# Substitutions in a minibinder against a Myrtoideae ADP-ribosyl cyclase/cyclic ADP-ribose hydrolase

Target sequence: MATSSGYDHEVFLSFRGPDARSGIADVLYTNMIGKGIRVYKDDKNLGKGQEFVQELLEAINQSKISIPIFSKNYASSIWCLKEVAQMVECKKSKGQKIMPIFYDVDPKEVRYQTGGYEEAFRSHEKKTRYDKKTISEWKAALKEVSFVHGWDLHSKGEN

Starting binder: SLDFDELRLQVEDDENDSEEVRKEKKELRKEIKKVEKEEDGDKQFMLYIALIIKIVILYLKNN

This is the structural model for those sequences.
């Protein structure tokens, strides 16, 4: 068979590394790979801006399922925000499946951008690198995905 | 805590499900009941993750 010039995968995992990598993201990745699922997990920091963005968006486009792992500081990552916005575009254009996980974060905080999410967006707005339309699109994407049926996981402490 | 109601919603029978999918969902619903009764919290969490992965696999097989 011919593989596409991009990635050949079935699941895209979107997460904020410092929040989720050593916890739920690694557990999901390792177990899915062990079951033969082709999973994209963005562990590469290539440092190439435009090329990296294009590869990331293409990986989402080529996935059957996108799993955003929403966590306390998810919205502080511009990359995570670009990912969730692309997931919404793929859902609208070709019906891509989104399966959100709420990892120690209230779905309402994601939905209405309160608490840490509000602070993240205030920070992005201060930087003036992204215009109001882009910020609004990211907020709308978070809201839309927060209404998708997903899994609410609150850790039971460190036990 | 873990949300078993949302998990159940994802394995409800659908009118477009094949016989094979309905059978797999029925088995998943049985497994969900067993995992919900697990009293060891760490074990329950890992079993819950395993259930998530089984639902992903079910979706991939049928889409």
């Amino acid at each position: 068979m011919a593989t596409s010039s991009g990635y050949d995968h079935e699941v895209f995992l979107s997460f904020r590394g410092p929040d989720a990598r050593s916890g739920i993201a690694d557990v999901l990745y390792t177990n899915m790979i062990g079951k033969g699922i082709r999973v994209y997990k963005d562990d590469k920091n290539l440092g190439k801006g435009q090329e990296f963005v294009q590869e990331l968006l293409e990986a989402i486009n080529q996935s059957k399922i996108s799993i955003p792992i929403f966590s306390k500081n998810y919205a502080s990552s511009i990359w995570c925000l670009k990912e969730v916005a692309q997931m919404v575009e793929c859902k609208k254009s070709k019906g891509q499946k989104i399966m959100p996980i709420f990892y120690d974060v209230d779905p309402k905080e994601v939905r209405y951008q309160t608490g840490g999410y509000e602070e993240a967006f205030r920070s992005h707005e201060k930087k003036t690198r992204y215009d109001k339309k882009t910020i609004s699109e990211w907020k709308a994407a978070l809201k839309e995905v927060s209404f998708v049926h997903g899994w609410d996981l609150h850790s039971k402490g460190e036990n | 805590s873990l949300d078993f109601d949302e998990l159940r919603l994802q394995v409800e029978d659908d009118e477009n499900d094949s016989e094979e999918v309905r059978k797999e969902k029925k088995e998943l619903r049985k497994e969900i009941k067993k995992v919900e009764k697990e009293e060891d919290g760490d074990k329950q969490f890992m079993l819950y993750i395993a259930l998530i992965i089984k639902i992903v696999i079910l979706y991939l097989k049928n889409n």

Every structure here, and every gain, loss or lack of change in binding, is computed rather than measured.

## Leucine in place of Tyr59

With leucine in place of the binder's Tyr59, the modelled complex seems more loosely bound. On helix 3, both side chains rest against target Ile65, Lys97 and Met99, but the mutant loses the contact between binder Ile55 and target Trp151. An aromatic ring may cover this patch better. The starting design remains the incumbent, the best so far.

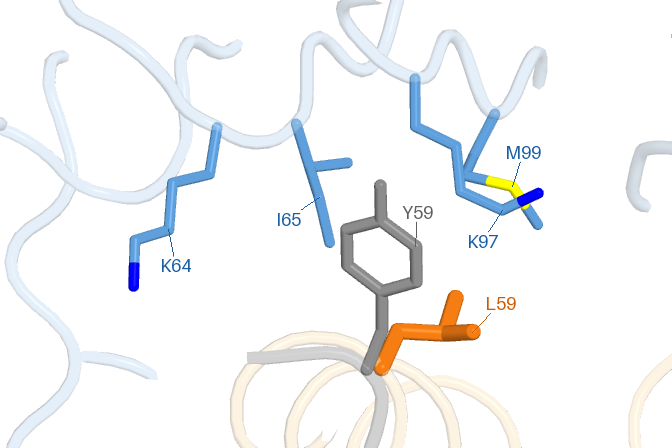
Binder Tyr59 (gray) and its leucine replacement (orange), with target Lys64, Ile65, Lys97 and Met99 (blue). Dashes in these pictures mark polar contacts in a single prediction; the discussion ignores those that don't recur across predictions.

## Glutamine in place of Asn63

The mutant with glutamine in place of Asn63 probably binds about equally well. This terminal residue only grazes target Lys64, and the longer amide finds no lasting partner, so little seems to be at stake. Asn63 stays.

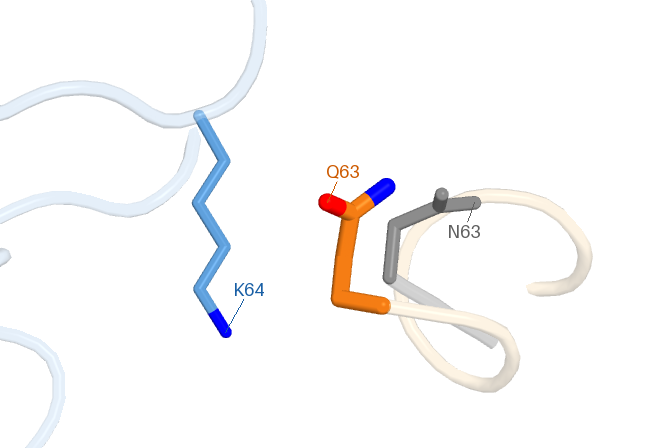
Glutamine in place of Asn63, with target Lys64.

## Proline in place of Ile57

If proline were put in place of Ile57, binding would probably be about unchanged. Proline, which tends to kink helices, keeps target Ile37 but loses Lys35, and the binder shifts. Binder Leu7 and Gln10 leave target Trp151, while binder Glu6 gains a salt bridge to target Lys97. Such losses and gains may cancel. Ile57 stays.

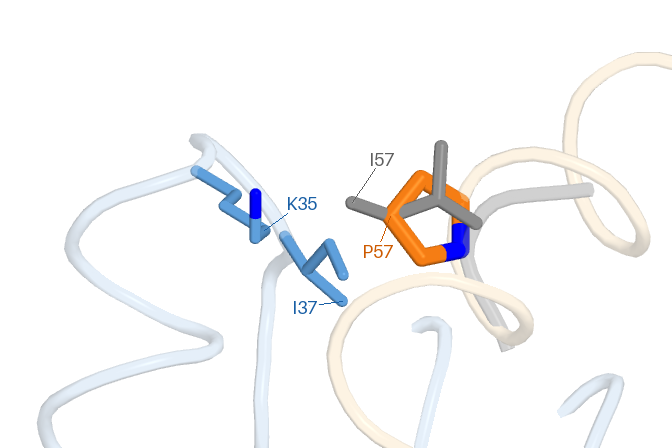
Proline in place of Ile57, with target Lys35 and Ile37.

## Threonine in place of Asp42

Threonine in place of Asp42 seems to do little to predicted binding. Neither residue holds a steady contact with the target from this spot on helix 3, which may be why the charge is dispensable. The incumbent stands.

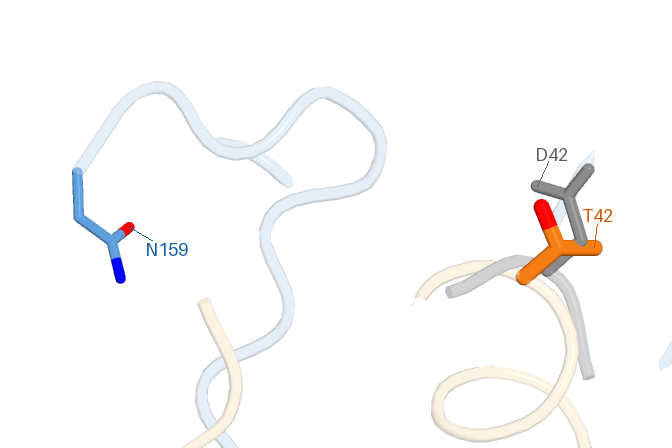
Threonine in place of Asp42, with target Asn159.

## Asparagine in place of Asp3

With asparagine in place of Asp3, the interface is predicted to bind no differently. Removing a negative charge near target Asp152 could ease repulsion, but this loop residue only brushes it in either form. Asp3 stays.

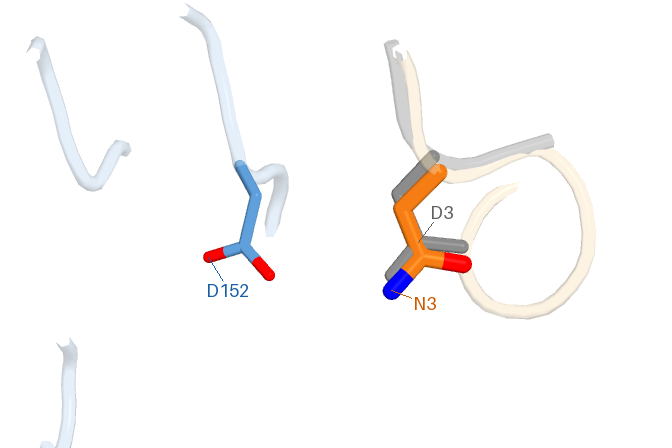
Asparagine in place of Asp3, with target Asp152.

## Valine in place of Ile52

Grafting valine onto the incumbent in place of Ile52 loosens its predicted grip. Valine still meets target Trp151, but binder Phe45 loses target Leu153. Being one carbon shorter, valine probably fills the space between helix 3 and the target less completely. Ile52 stays.

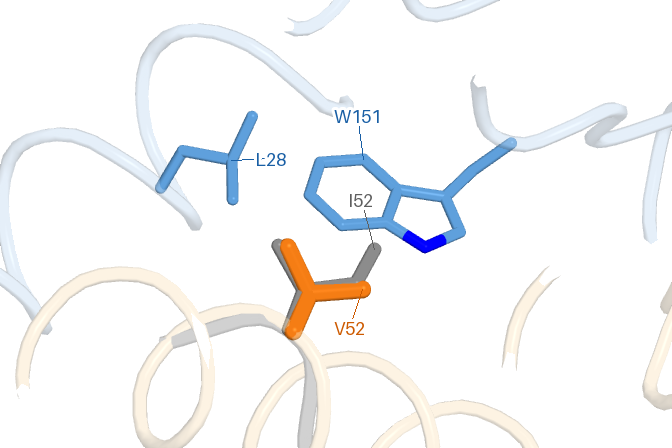
Valine in place of Ile52, with target Leu28 and Trp151.

## Methionine in place of Ile55

With methionine in place of Ile55, the modelled complex seems more tightly bound. Both lie against target Trp151, so the contacts alone do not explain the gain. A long, unbranched chain may adapt to the indole ring better than isoleucine can. This mutant becomes the incumbent.

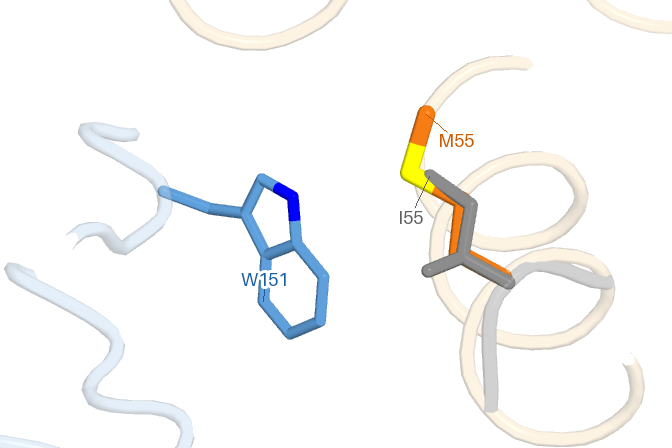
Methionine in place of Ile55, with target Trp151.

## Isoleucine in place of Val56

The mutant with isoleucine in place of Val56 probably binds about as well as the incumbent. Valine lightly touches a hydrophobic hollow formed by target Val11, Ile37, Ile65, Ile67, Met99 and Trp151. Isoleucine also reaches Met32, but its contacts remain glancing, apparently too light to matter. Val56 stays.

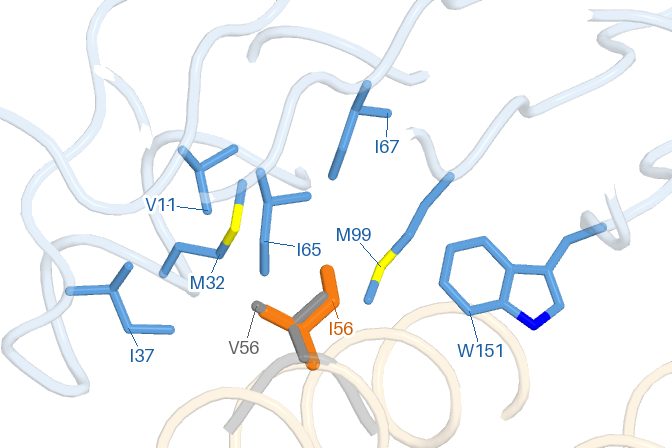
Isoleucine in place of Val56, with target Val11, Met32, Ile37, Ile65, Ile67, Met99 and Trp151.

## Alanine in place of Ile53

If alanine were put in place of Ile53, binding would probably improve. Isoleucine presses on target Leu28, Asn31 and Met32, which alanine only skims. Although binder Leu2 loses target Leu153, binder Gln10 gains a hydrogen bond to target Trp151, and binder Phe45 and Ile49 reach target Tyr103 and Val27, respectively. The smaller side chain may let helix 3 settle more snugly. Ala53 joins Met55 in the incumbent.

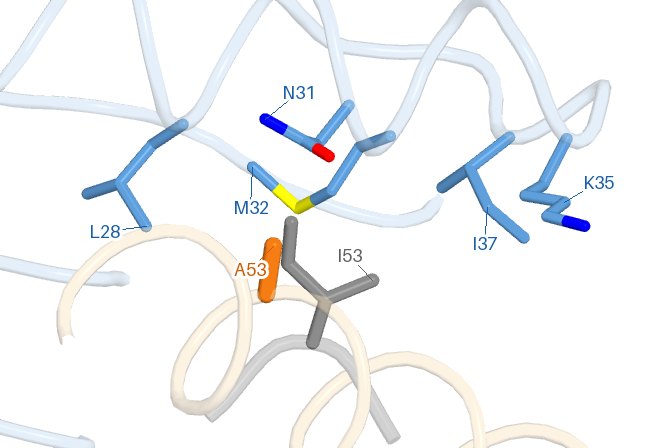
Alanine in place of Ile53, with target Leu28, Asn31, Met32, Lys35 and Ile37.

## Aspartate in place of Gln10

Aspartate in place of Gln10 seems to make no difference to predicted binding. From helix 1, glutamine both lies against target Trp151 and hydrogen-bonds to it. Aspartate gives up the packing but bonds to both Trp151 and target His149, plausibly an even trade. Gln10 stays.

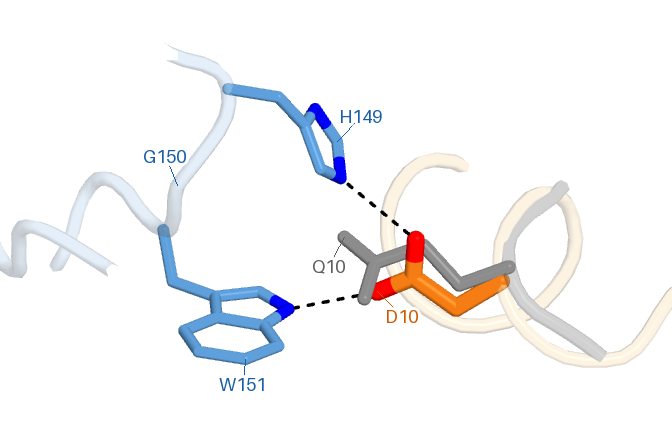
Aspartate in place of Gln10, with target His149, Gly150 and Trp151.

## Asp6, Trp45, Ile56 and His57

With aspartate in place of Glu6, tryptophan in place of Phe45, isoleucine in place of Val56 and histidine in place of Ile57, the interface is predicted to bind better.

Phe45 lies against target Tyr103 and Leu153. The larger tryptophan instead spans target Gly23, Ile24, Val27, Ser155 and Lys156, and hydrogen-bonds to the backbone of His154, something phenylalanine's ring cannot do. Asp6 preserves the bond to target His149. Ile56 keeps target Met32 and Ile67 but loses Met99 and Trp151, while His57 keeps Lys35 and Ile37 but loses Met32.

Trp45 is a tempting explanation, especially as Ile56 alone was neutral earlier, but no mutant isolates it. All four substitutions enter the incumbent.

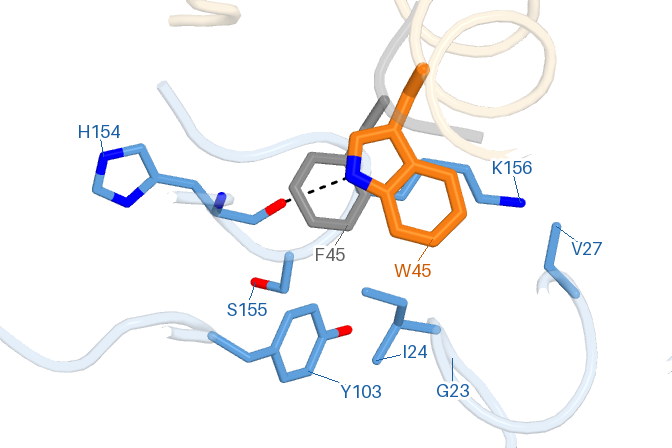
Tryptophan in place of Phe45, with target Gly23, Ile24, Val27, Tyr103, His154, Ser155 and Lys156.

## Glutamate in place of Tyr48

Grafting glutamate onto the incumbent in place of Tyr48 leaves its predicted grip about unchanged. Glutamate still lies against target Leu153, presumably through its methylene groups, so the ring appears unnecessary. Tyr48 stays.

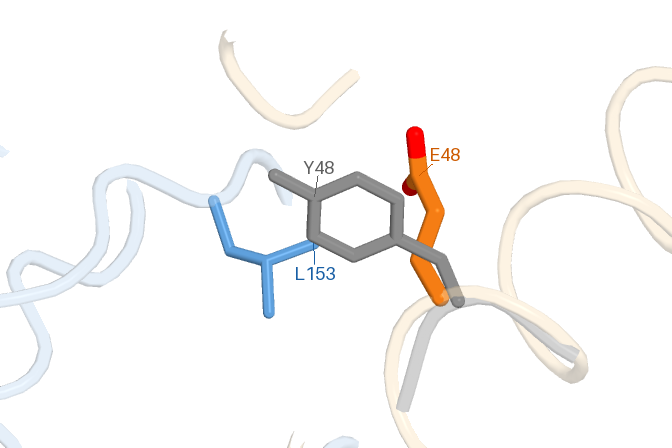
Glutamate in place of Tyr48, with target Leu153.

## Leu10, Val52, Ile53 and Ile55

With leucine in place of Gln10, valine in place of Ile52, and isoleucine in place of both Ala53 and Met55, the modelled complex seems far more loosely bound. Leu10 cannot form glutamine's hydrogen bonds to target His149 and Trp151. Val52 loses target Leu28, Ile53 puts bulk against that same residue, and Ile55 slips off Trp151. These last three each fared worse in earlier single comparisons, though their shares of this loss are unknown. The incumbent stands.

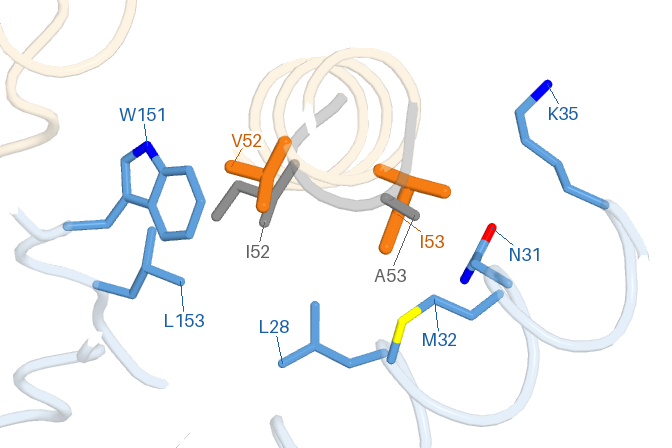
Isoleucine in place of Ala53 and valine in place of Ile52, with target Leu28, Asn31, Met32, Lys35, Trp151 and Leu153.

## Leu42, Ser53, Phe59 and Pro60

The mutant with leucine in place of Asp42, serine in place of Ala53, phenylalanine in place of Tyr59 and proline in place of Leu60 probably binds far worse. It cannot be placed reliably on the target, so its contacts are unknown. In the incumbent, Leu60 nestles among target Glu10, Ile37, Lys64 and Ile65. Proline could disrupt that packing and distort helix 3, but the other substitutions may contribute. None is kept.

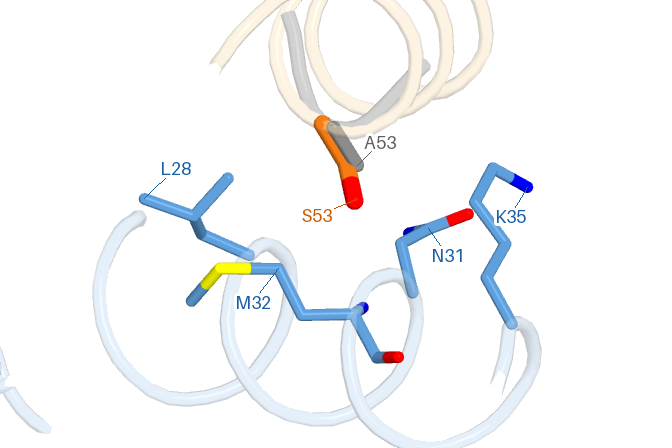
Serine in place of Ala53, overlaid on the incumbent's pose, with target Leu28, Asn31, Met32 and Lys35.

## Leu50, Arg54, Phe59 and Phe63

If leucine were put in place of Ala50, arginine in place of Lys54, and phenylalanine in place of both Tyr59 and Asn63, binding would probably be severely compromised. Leu50 and Phe63 make firmer contact with target Asn31 and Lys64, respectively, while Arg54 and Phe59 keep their predecessors' partners. Elsewhere, binder Asp6 trades target His149 for the backbone of Asp152, and binder Met55 leaves target Trp151. The added bulk may unseat the binder, though these contacts hardly explain so large a drop. The incumbent stands.

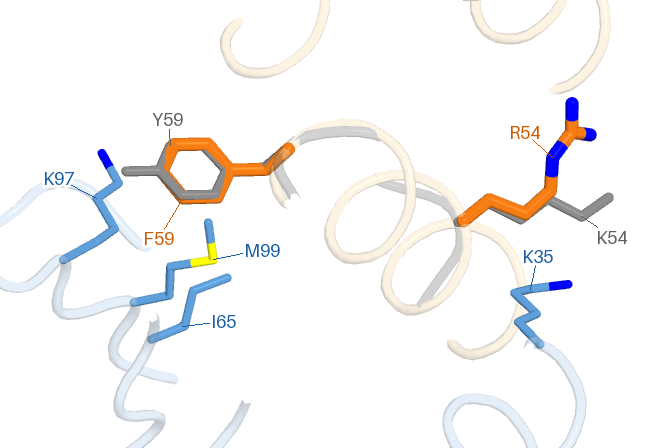
Phenylalanine in place of Tyr59 and arginine in place of Lys54, with target Lys35, Ile65, Lys97 and Met99.

## Lysine in place of Met55

Lysine in place of Met55 seems to have little effect on predicted binding. It too lies against target Trp151, consistent with a preference for a long, unbranched chain, charged or not. Met55 stays.

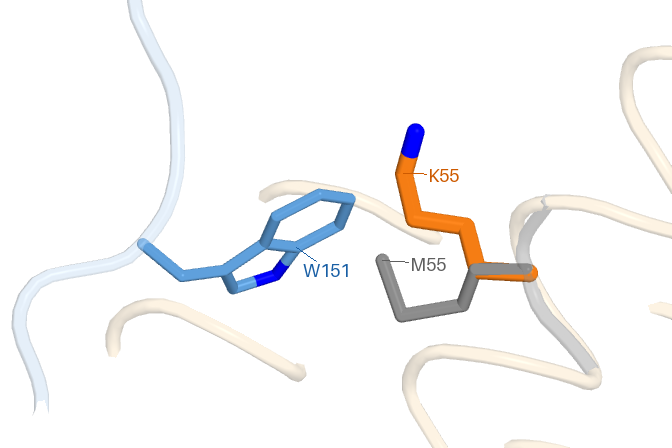
Lysine in place of Met55, with target Trp151.

## Ala1, Tyr10, Met50 and Asp59

With alanine in place of Ser1, tyrosine in place of Gln10, methionine in place of Ala50 and aspartate in place of Tyr59, the interface is predicted to bind worse. Ala1 remains peripheral, Met50 meets target Asn31, and Asp59 gains a salt bridge to target Lys97. Tyr10 bonds to the backbone of target His149, but the hydrogen bond to Trp151 disappears, as does the one from binder Asp6 to His149. The salt bridge may not repay these losses and the missing ring at position 59. None is kept.

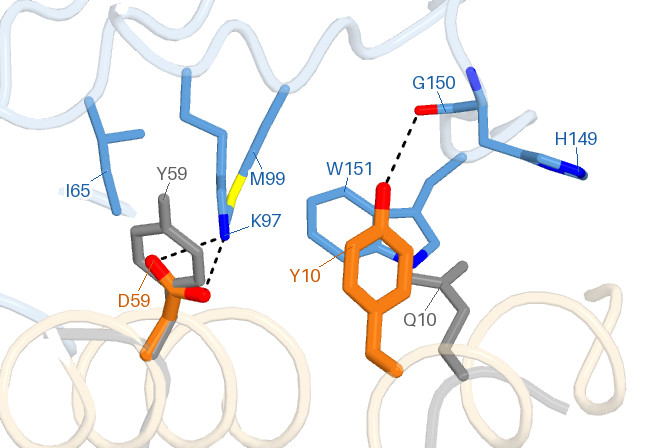
Aspartate in place of Tyr59 and tyrosine in place of Gln10, with target Ile65, Lys97, Met99, His149, Gly150 and Trp151.

## Ser42, Val50, Tyr56 and Phe60

Grafting on serine in place of Asp42, valine in place of Ala50, tyrosine in place of Ile56 and phenylalanine in place of Leu60 greatly loosens the predicted grip. No trustworthy binding arrangement emerges. In the incumbent, Ile56 fits against target Met32 and Ile67, with Leu60 a helical turn away. Aromatic rings could overfill these sites, although neither is tested alone. The incumbent stands.

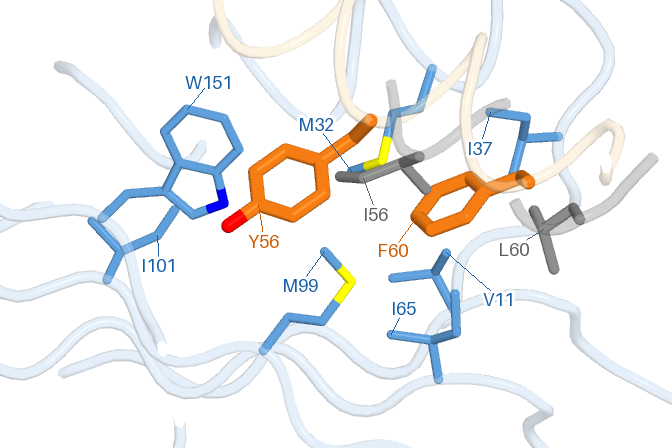
Tyrosine in place of Ile56 and phenylalanine in place of Leu60, with target Val11, Met32, Ile37, Ile65, Met99, Ile101 and Trp151.

## The final design and what the predictions favor

The best design carries Asp6, Trp45, Ala53, Met55, Ile56 and His57. It is predicted to bind far better than the starting binder, through a confidently modelled interface.

Final binder: SLDFDDLRLQVEDDENDSEEVRKEKKELRKEIKKVEKEEDGDKQWMLYIALIAKMIHLYLKNN

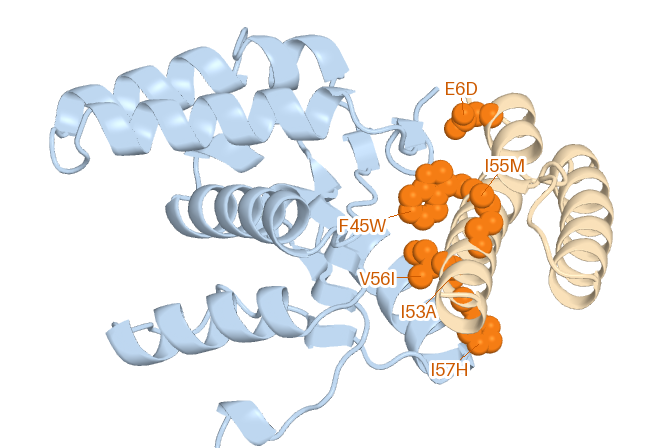
The final complex, with the target pale blue, the binder pale orange and side chains that differ from the start as orange spheres.

The predictions favor a largely hydrophobic helix 3 with carefully matched side-chain sizes. Binder Ile49 and Ile52 cover target Leu28 and its surroundings, while Ile56 and Leu60 pack toward Ile67 and Ile65. Single substitutions support isoleucine over valine at binder position 52, a small alanine at 53, a long unbranched chain at 55 against target Trp151, and tyrosine over leucine at 59.

Tryptophan at binder position 45 offers broad packing and a hydrogen bond to the target backbone, though its support comes from a combined mutant. On helix 1, polar residues at 6 and 10 suit target His149 and Trp151. Binder positions 3, 42, 48, 57 and 63 each tolerate the single substitution tried.

The predictions argue against shortening binder Ile52 or returning isoleucine to 53 or 55. More tentatively, since the evidence comes from combinations, they discourage enlarging Ala50, placing aromatic rings at 56 and 60 or proline at 60, and giving up the hydrogen bonds to target His149 and Trp151.